# A minibinder on the aromatic face of an Aha1-like protein

The binder covers a surface built from helices, strands and loops, where aromatic side chains lie between acidic patches. The target is an Activator of Hsp90 ATPase homolog 1-like protein from Bacteroidota, and the minibinder has 63 residues. All structures and outcomes here are model predictions, and none comes from an experiment.

Target sequence: MTKKNLSLSISVNASANEAIKKISQVSKWWAKKVKGKSVKLNDKFTVVFGETFVDFQITEFVPNKKVVWLVTDCNLHWINNKKEWNNTEVVFEISSVKGKTKIDFTHIGLTPAAECYEDCKIGWTEHITDSLVKFIEKGKGKPQ

Starting binder: MKYDISGMSEAEMRALFRRLIEEARAAGATDPKELRAYARDHVRELRTFWAAFDLFIRVLEEQ

Predicted starting complex, target first:
């Protein structure tokens, strides 16, 4: 099945408010070099990894529950289809489960059919399940 | 035979990546896809950190 979007789920010992605030601090857990603002609806930001970059706009924001980042442009320098993330969406959904906060991550449009899928799956898994969790719970992530 | 790039400067990483490319070629890797695979097998950060991998690709392009 080539249609299944990449998804990851984590549980953190923090409030929903703290979790969503920490997700917005992209430079603390994902990319050291971030341009623009990544806090509220309609904010635009760019993550930069040398020649590789991804431009985002926040297109949906529901306090303590959901944030959506639309990819408006990109250059995935190491692959042939350098614009592959264009018009895909990164979705964070927040809920309460057993006294902890659950974060459901989905990258809509990133499926096994994508050229970058294996690379992107590895990178997202590392940053969501380790870096972001550490940033939320201990204040220190491992951005690149 | 894993290398750890934690704490390296860009200059140190570039020097390591040039040596890694030489090692890969000596081991029989010939095209860019094989060279990238070899590098990722020997430096964990090249699988998980796009900034490091982007730098590796740029070093390879300079060859």
């Amino acid at each position: 099945m080539t249609k299944k979007n990449l998804s990851l789920s984590i549980s953190v010992n923090a409030s929903a408010n703290e979790a969503i605030k920490k997700i917005s601090q992209v430079s603390k857990w994902w990319a050291k070099k971030v341009k623009g603002k990544s806090v509220k609806l309609n904010d635009k930001f760019t993550v930069v990894f040398g020649e590789t970059f991804v431009d985002f706009q926040i297109t949906e924001f529901v306090p303590n529950k959901k944030v959506v980042w639309l990819v408006t442009d990109c250059n995935l320098h190491w692959i042939n289809n350098k614009k592959e993330w264009n018009n895909t969406e990164v979705v964070f959904e927040i809920s309460s489960v057993k006294g902890k906060t659950k974060i459901d991550f989905t990258h809509i449009g990133l499926t096994p059919a994508a050229e970058c899928y294996e690379d992107c799956k590895i990178g997202w898994t590392e940053h969501i399940t380790d870096s972001l969790v550490k940033f939320i719970e201990k204040g220190k992530g491992k951005p690149q | 035979m894993k290398y750890d790039i934690s704490g390296m400067s860009e200059a140190e990483m570039r020097a390591l990546f040039r040596r890694l490319i030489e090692e890969a070629r000596a081991a029989g890797a010939t095209d860019p896809k094989e060279l990238r695979a070899y590098a990722r097998d020997h430096v964990r950060e090249l699988r998980t950190f796009w900034a490091a991998f982007d730098l590796f690709i740029r070093v390879l392009e300079e060859q």

The binder presents helix 2, helix 3 and the loop between them. In that loop, binder W50 lies among target F49, T52, L76, W78, W85 and C120, while binder F49 touches target H127 and Q144. Every substitution is in the binder, and each variant is compared with the working design, the best so far.

## The loop and its flanking helices

Applied to this binder, R36M with A51V is predicted to be neutral for binding. Methionine, like arginine, only grazes target W78. Valine keeps the contact with target F49 and trades a backbone hydrogen bond to target Q144 for packing. The working design is unchanged.

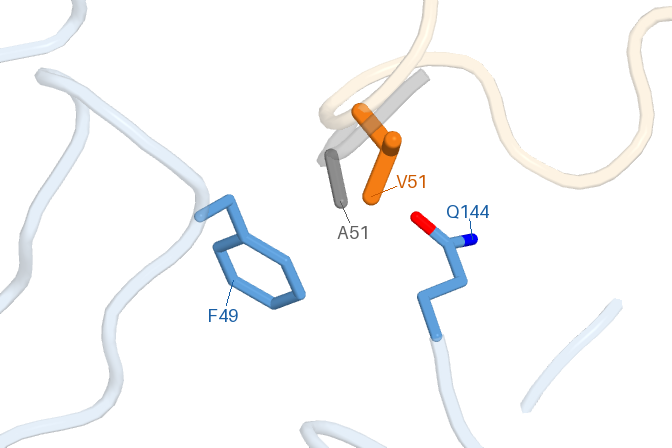
A51V beside target F49 and Q144, with the old side chain gray, the new one orange and target residues blue. These views use one predicted model apiece and draw its polar contacts as dashes; the description keeps to bonds found in a majority of the models.

The F49N and W50L variant is expected to bind worse. No reliable pose emerges, so it is dropped. Removing both rings probably leaves too little to fill the target's aromatic hollow.

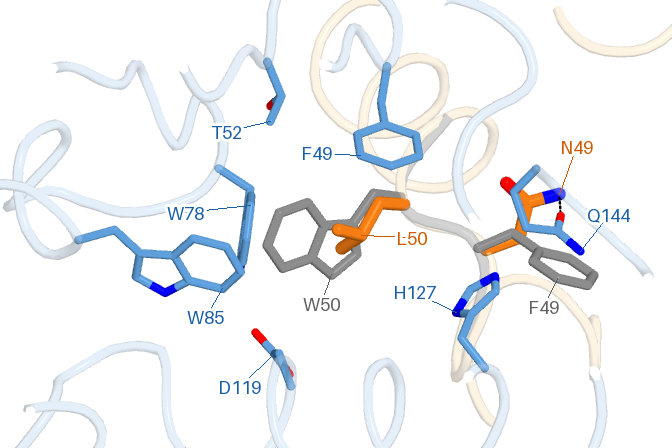
F49N and W50L with target F49, W78, W85 and H127.

Predicted binding with R40A and F53H improves. Alanine gives up the salt bridge to target D119, but binder R36 takes it over, and binder R44 pairs with target E126. Histidine keeps the contact with target W78 and adds D119. Both substitutions are carried forward, though their separate effects are unknown.

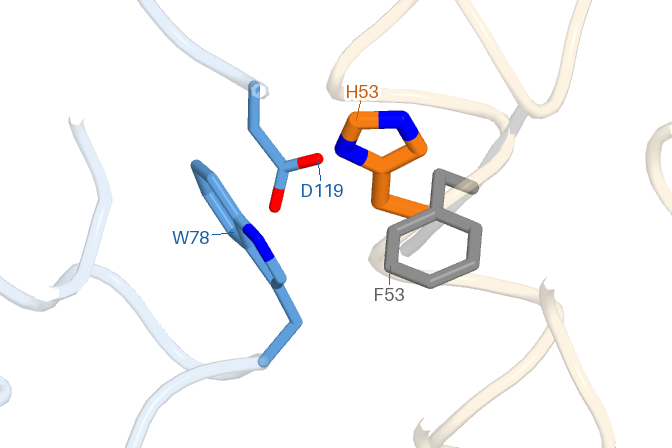
F53H beside target W78 and D119.

For A51P with H53F, the predicted outcome is a large loss of affinity. Binder A51 had touched target F49 and Q144, and H53 had met target W78 and D119. The variant has no dependable pose to explain the loss, and it is discarded.

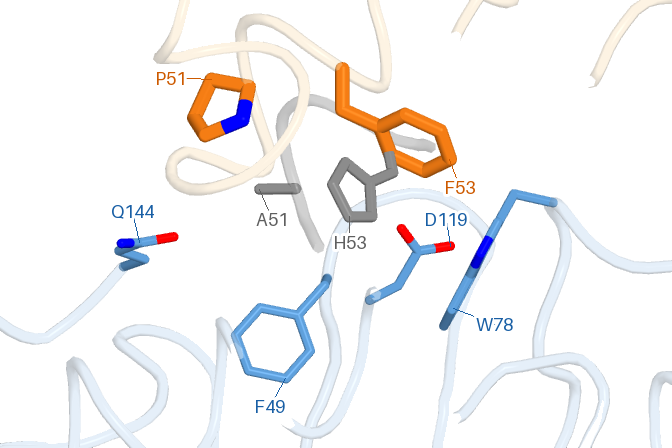
A51P and H53F with target F49, W78, D119 and Q144.

Together, F49L and R58N are predicted to be strongly detrimental. They remove a ring from target H127 and Q144 and an arginine from beside acidic target E51. Either could matter, but the pose is too uncertain to tell, and neither is kept.

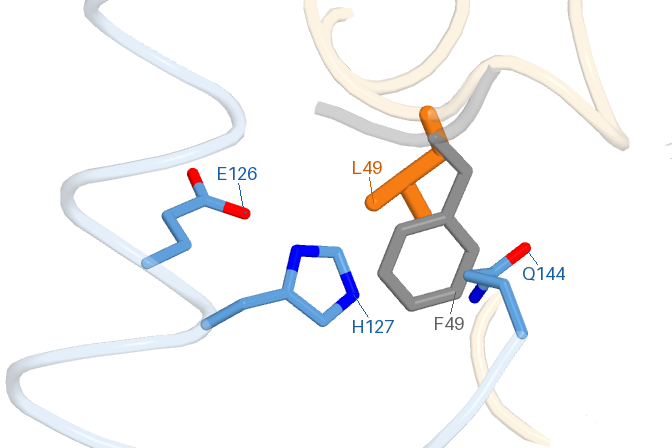
F49L near target E126, H127 and Q144.

The R47H and W50S variant is expected to bind far better. Where arginine skimmed target I122, histidine hydrogen-bonds to target E126 and packs against Q144. Serine surrenders nearly all the tryptophan's contacts, and the pose shifts. Binder F49 now lies among target W30, F49, W85, C120, G123, W124 and H127, while binder T48 hydrogen-bonds to the backbone of target D119.

A plausible reading is that losing the tryptophan lets its neighbor settle into the hollow, although the histidine may share the credit. This variant becomes the working design.

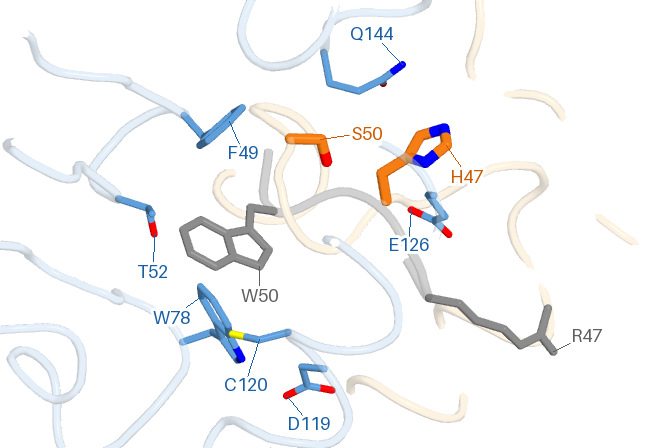
R47H and W50S with target F49, W78, C120, E126 and Q144.

## Helix 3 along target H77 and W78

Predicted binding with E61R worsens sharply. The glutamate hydrogen-bonds to target H77 but lies near the like charge of target E51, so arginine might seem a good fit. It yields no reliable pose, which suggests that the hydrogen bond matters more than the repulsion. E61 stays.

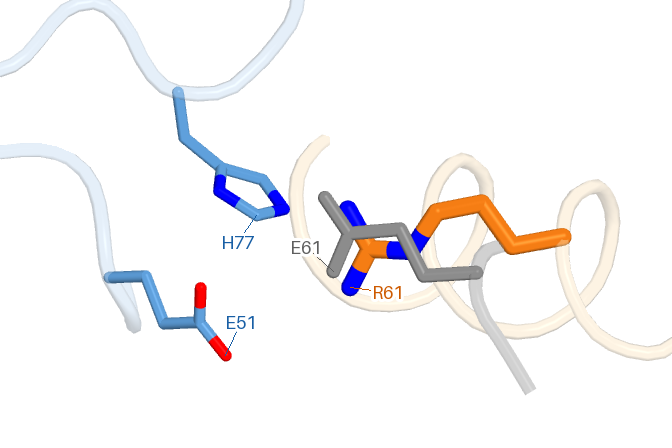
E61R near target E51 and H77.

For A51R with I57Y, the predicted outcome is a large loss of affinity. Arginine packs on target F49, which alanine only brushed. Tyrosine keeps the isoleucine's contact with target W78 but not H77, and binder D54 loses its hydrogen bond to that histidine. Added bulk may disturb the seating of helix 3, and the pair is dropped.

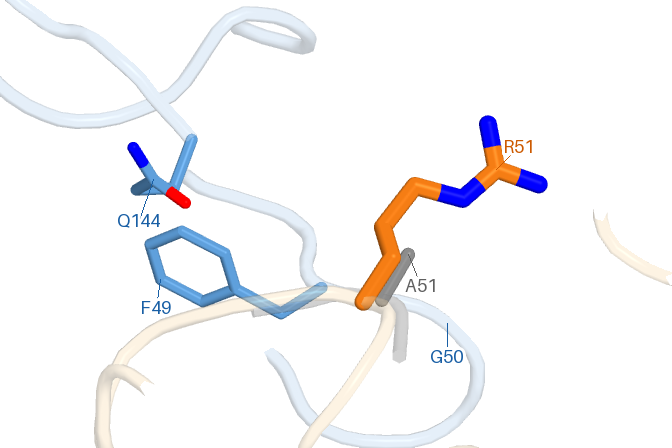
A51R beside target F49, G50 and Q144.

Applied together, I57L and E62Q are predicted to be strongly detrimental, and no credible pose results. Binder E62 has no lasting target contact, whereas I57 rests on target H77 and W78. That points to the isoleucine's branched shape, without proving it. Neither substitution is kept.

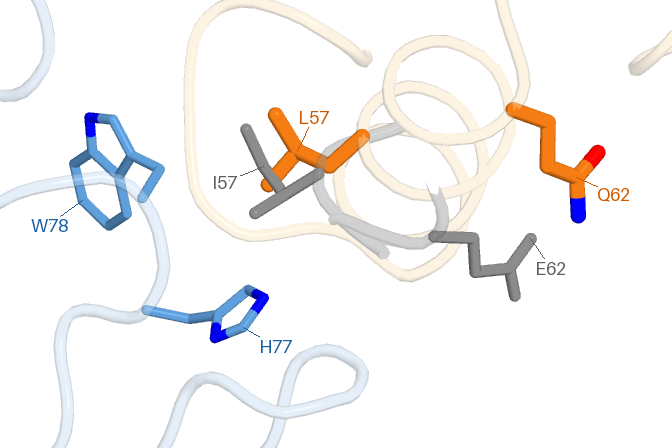
I57L and E62Q, shown with target H77 and W78.

## The center of the loop

The T48P variant is expected to bind far worse. Threonine packs on target W78 and D119 and hydrogen-bonds to the D119 backbone. Proline, with no hydrogen to donate, keeps only the D119 packing, and binder F49 loses target W30 and G123. The threonine, which stays, seems to position the neighboring ring.

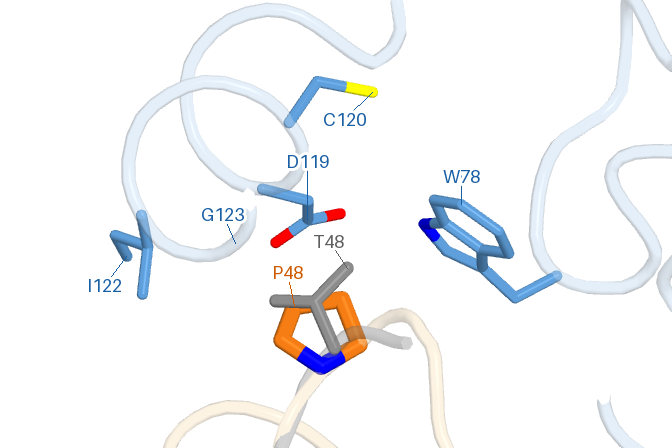
T48P with target W78, D119 and G123.

Predicted binding with T48P and H53Y worsens greatly. Tyrosine meets target W78 as histidine did, and proline touches target W78 and D119. The hydrogen bond is again missing, and binder F49 loses target W30, G123 and W124. Proline alone could account for this, so little is learned about tyrosine. Both are set aside.

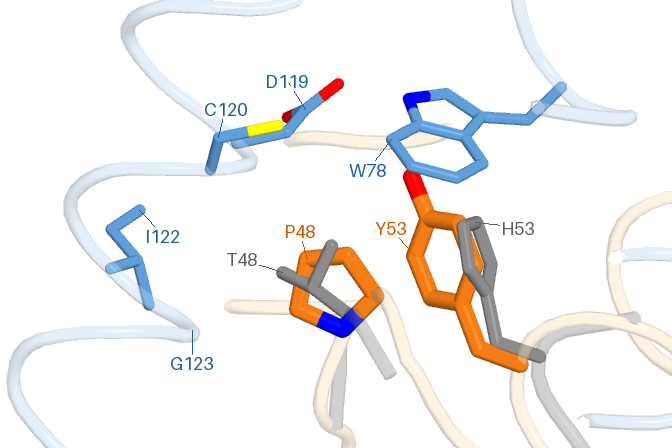
T48P and H53Y with target W78, D119 and G123.

For F49N with S50P, the predicted outcome is a large loss of affinity, with no trustworthy pose. A small polar amide probably cannot replace the ring in the hollow, and proline may strain the loop where serine only skimmed target F49 and Q144. The working design stands.

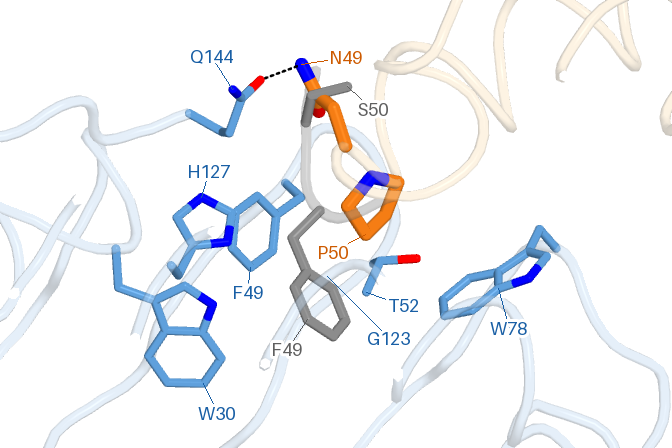
F49N and S50P with target W30, F49, H127 and Q144.

## Where the loop meets the helices

Applied to the working design, A40R with A51P is predicted to be beneficial. Arginine restores a salt bridge to target D119 that alanine could not make. Proline turns glancing contacts with target F49 and Q144 into packing, and may steady the start of helix 3. Both are kept, with neither tested alone. A51P fared badly earlier, but with a different partner and before the pose shifted.

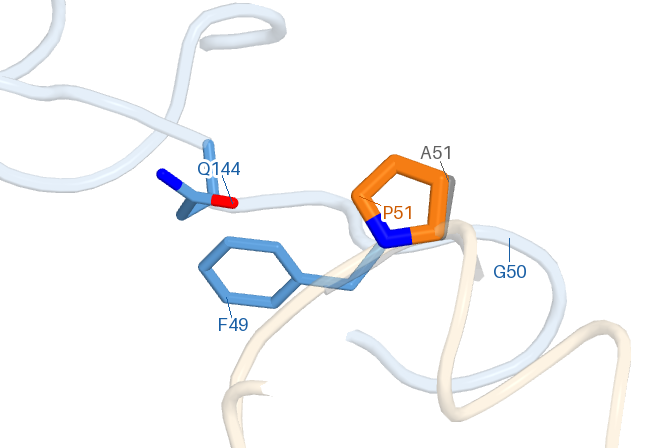
A51P beside target F49, G50 and Q144.

The F49H and D54Q variant is expected to bind far worse. It places a more polar ring at the hollow and removes an aspartate that hydrogen-bonds to target H77 and the backbone of target E51. With no firm pose, the cost cannot be divided, and both are rejected.

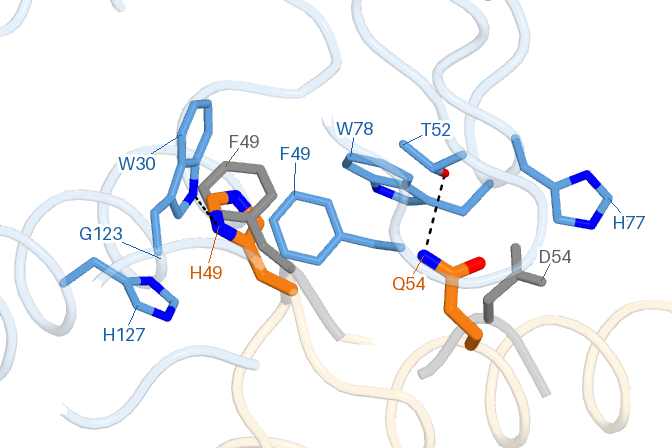
F49H and D54Q with target W30, F49, H77 and H127.

Predicted binding with H53F improves. Both rings pack on target W78, but the less polar phenylalanine may suit the indole better in this pose. Binder R40 gains packing on target D119 and binder R58 on target H77, while binder R36 loses a backbone hydrogen bond to target W78 and binder F49 loses its contact there. The substitution is carried forward.

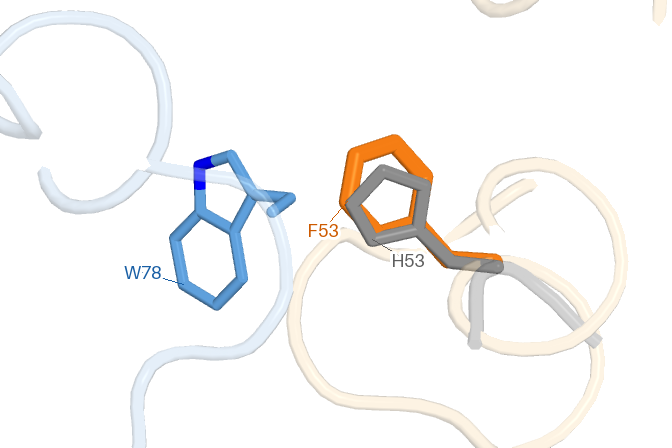
H53F against target W78.

For D54E with I57F, the predicted outcome is a loss of affinity. The longer glutamate hydrogen-bonds to target T52 and H77 but gives up target F49 and the E51 backbone. Phenylalanine meets target H77 and W78 as isoleucine did. Binder R58 and E61 lose hold of target H77, suggesting that the larger pair displaces the helix. Neither is kept.

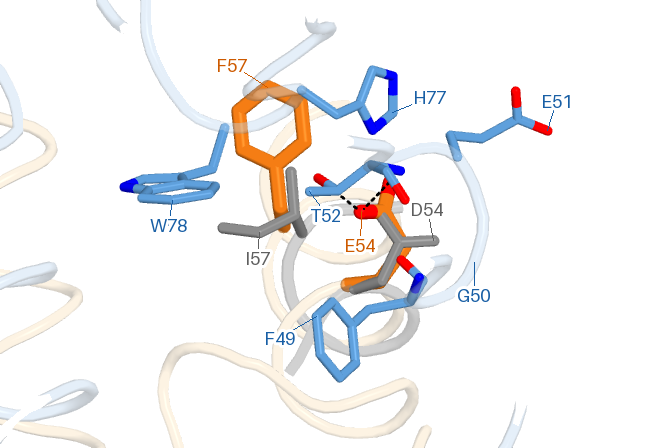
D54E and I57F with target F49, E51, T52, H77 and W78.

On its own, S50I is predicted to be strongly detrimental. Isoleucine touches target Q144 as serine does, but binder H47 loses that contact, and binder P51 and D54 lose target F49. In this pose, a branched side chain probably crowds the loop. Serine stays.

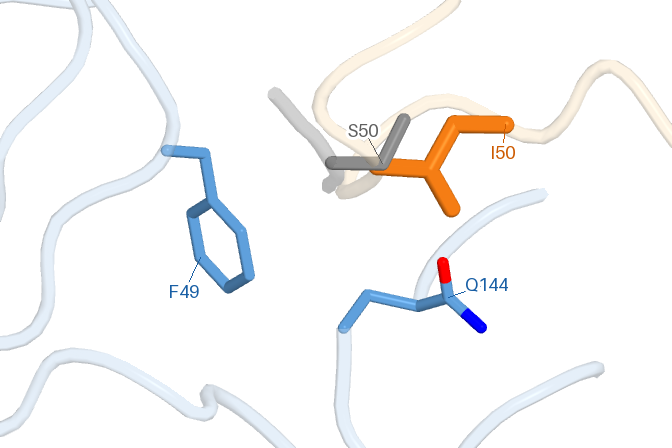
S50I near target F49 and Q144.

## The whole interface

The best design is the working design reached with H53F. It has a confidently modelled interface and is predicted to bind far better than the start. Because binder positions 40 and 53 return to their original residues, its net substitutions are R47H, W50S and A51P.

Final binder: MKYDISGMSEAEMRALFRRLIEEARAAGATDPKELRAYARDHVRELHTFSPAFDLFIRVLEEQ

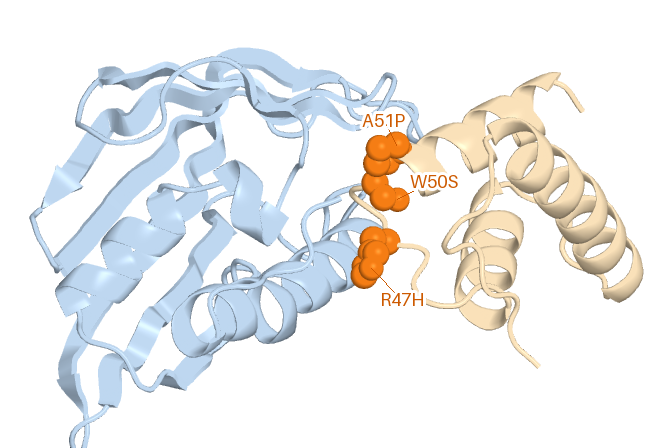
The final complex, with the target pale blue, the binder pale orange and side chains that differ from the start as orange spheres.

The predictions favor a phenylalanine at binder position 49, seated among target W30, F49, W85, W124 and H127. Around it, they favor a hydrogen-bonding threonine at 48, a small serine at 50 and proline at 51. At the rim, the preferred design has binder H47 bonding to target E126, and arginines at 36 and 40 pairing with target D119.

On helix 3, the predictions favor binder F53 and I57 against target W78, with the short D54 and the acidic E61 hydrogen-bonding to target H77. They argue against proline at 48, isoleucine at 50 and arginine at 61. Replacing binder F49, D54 or I57 also looks unfavorable, though those positions only ever change alongside another.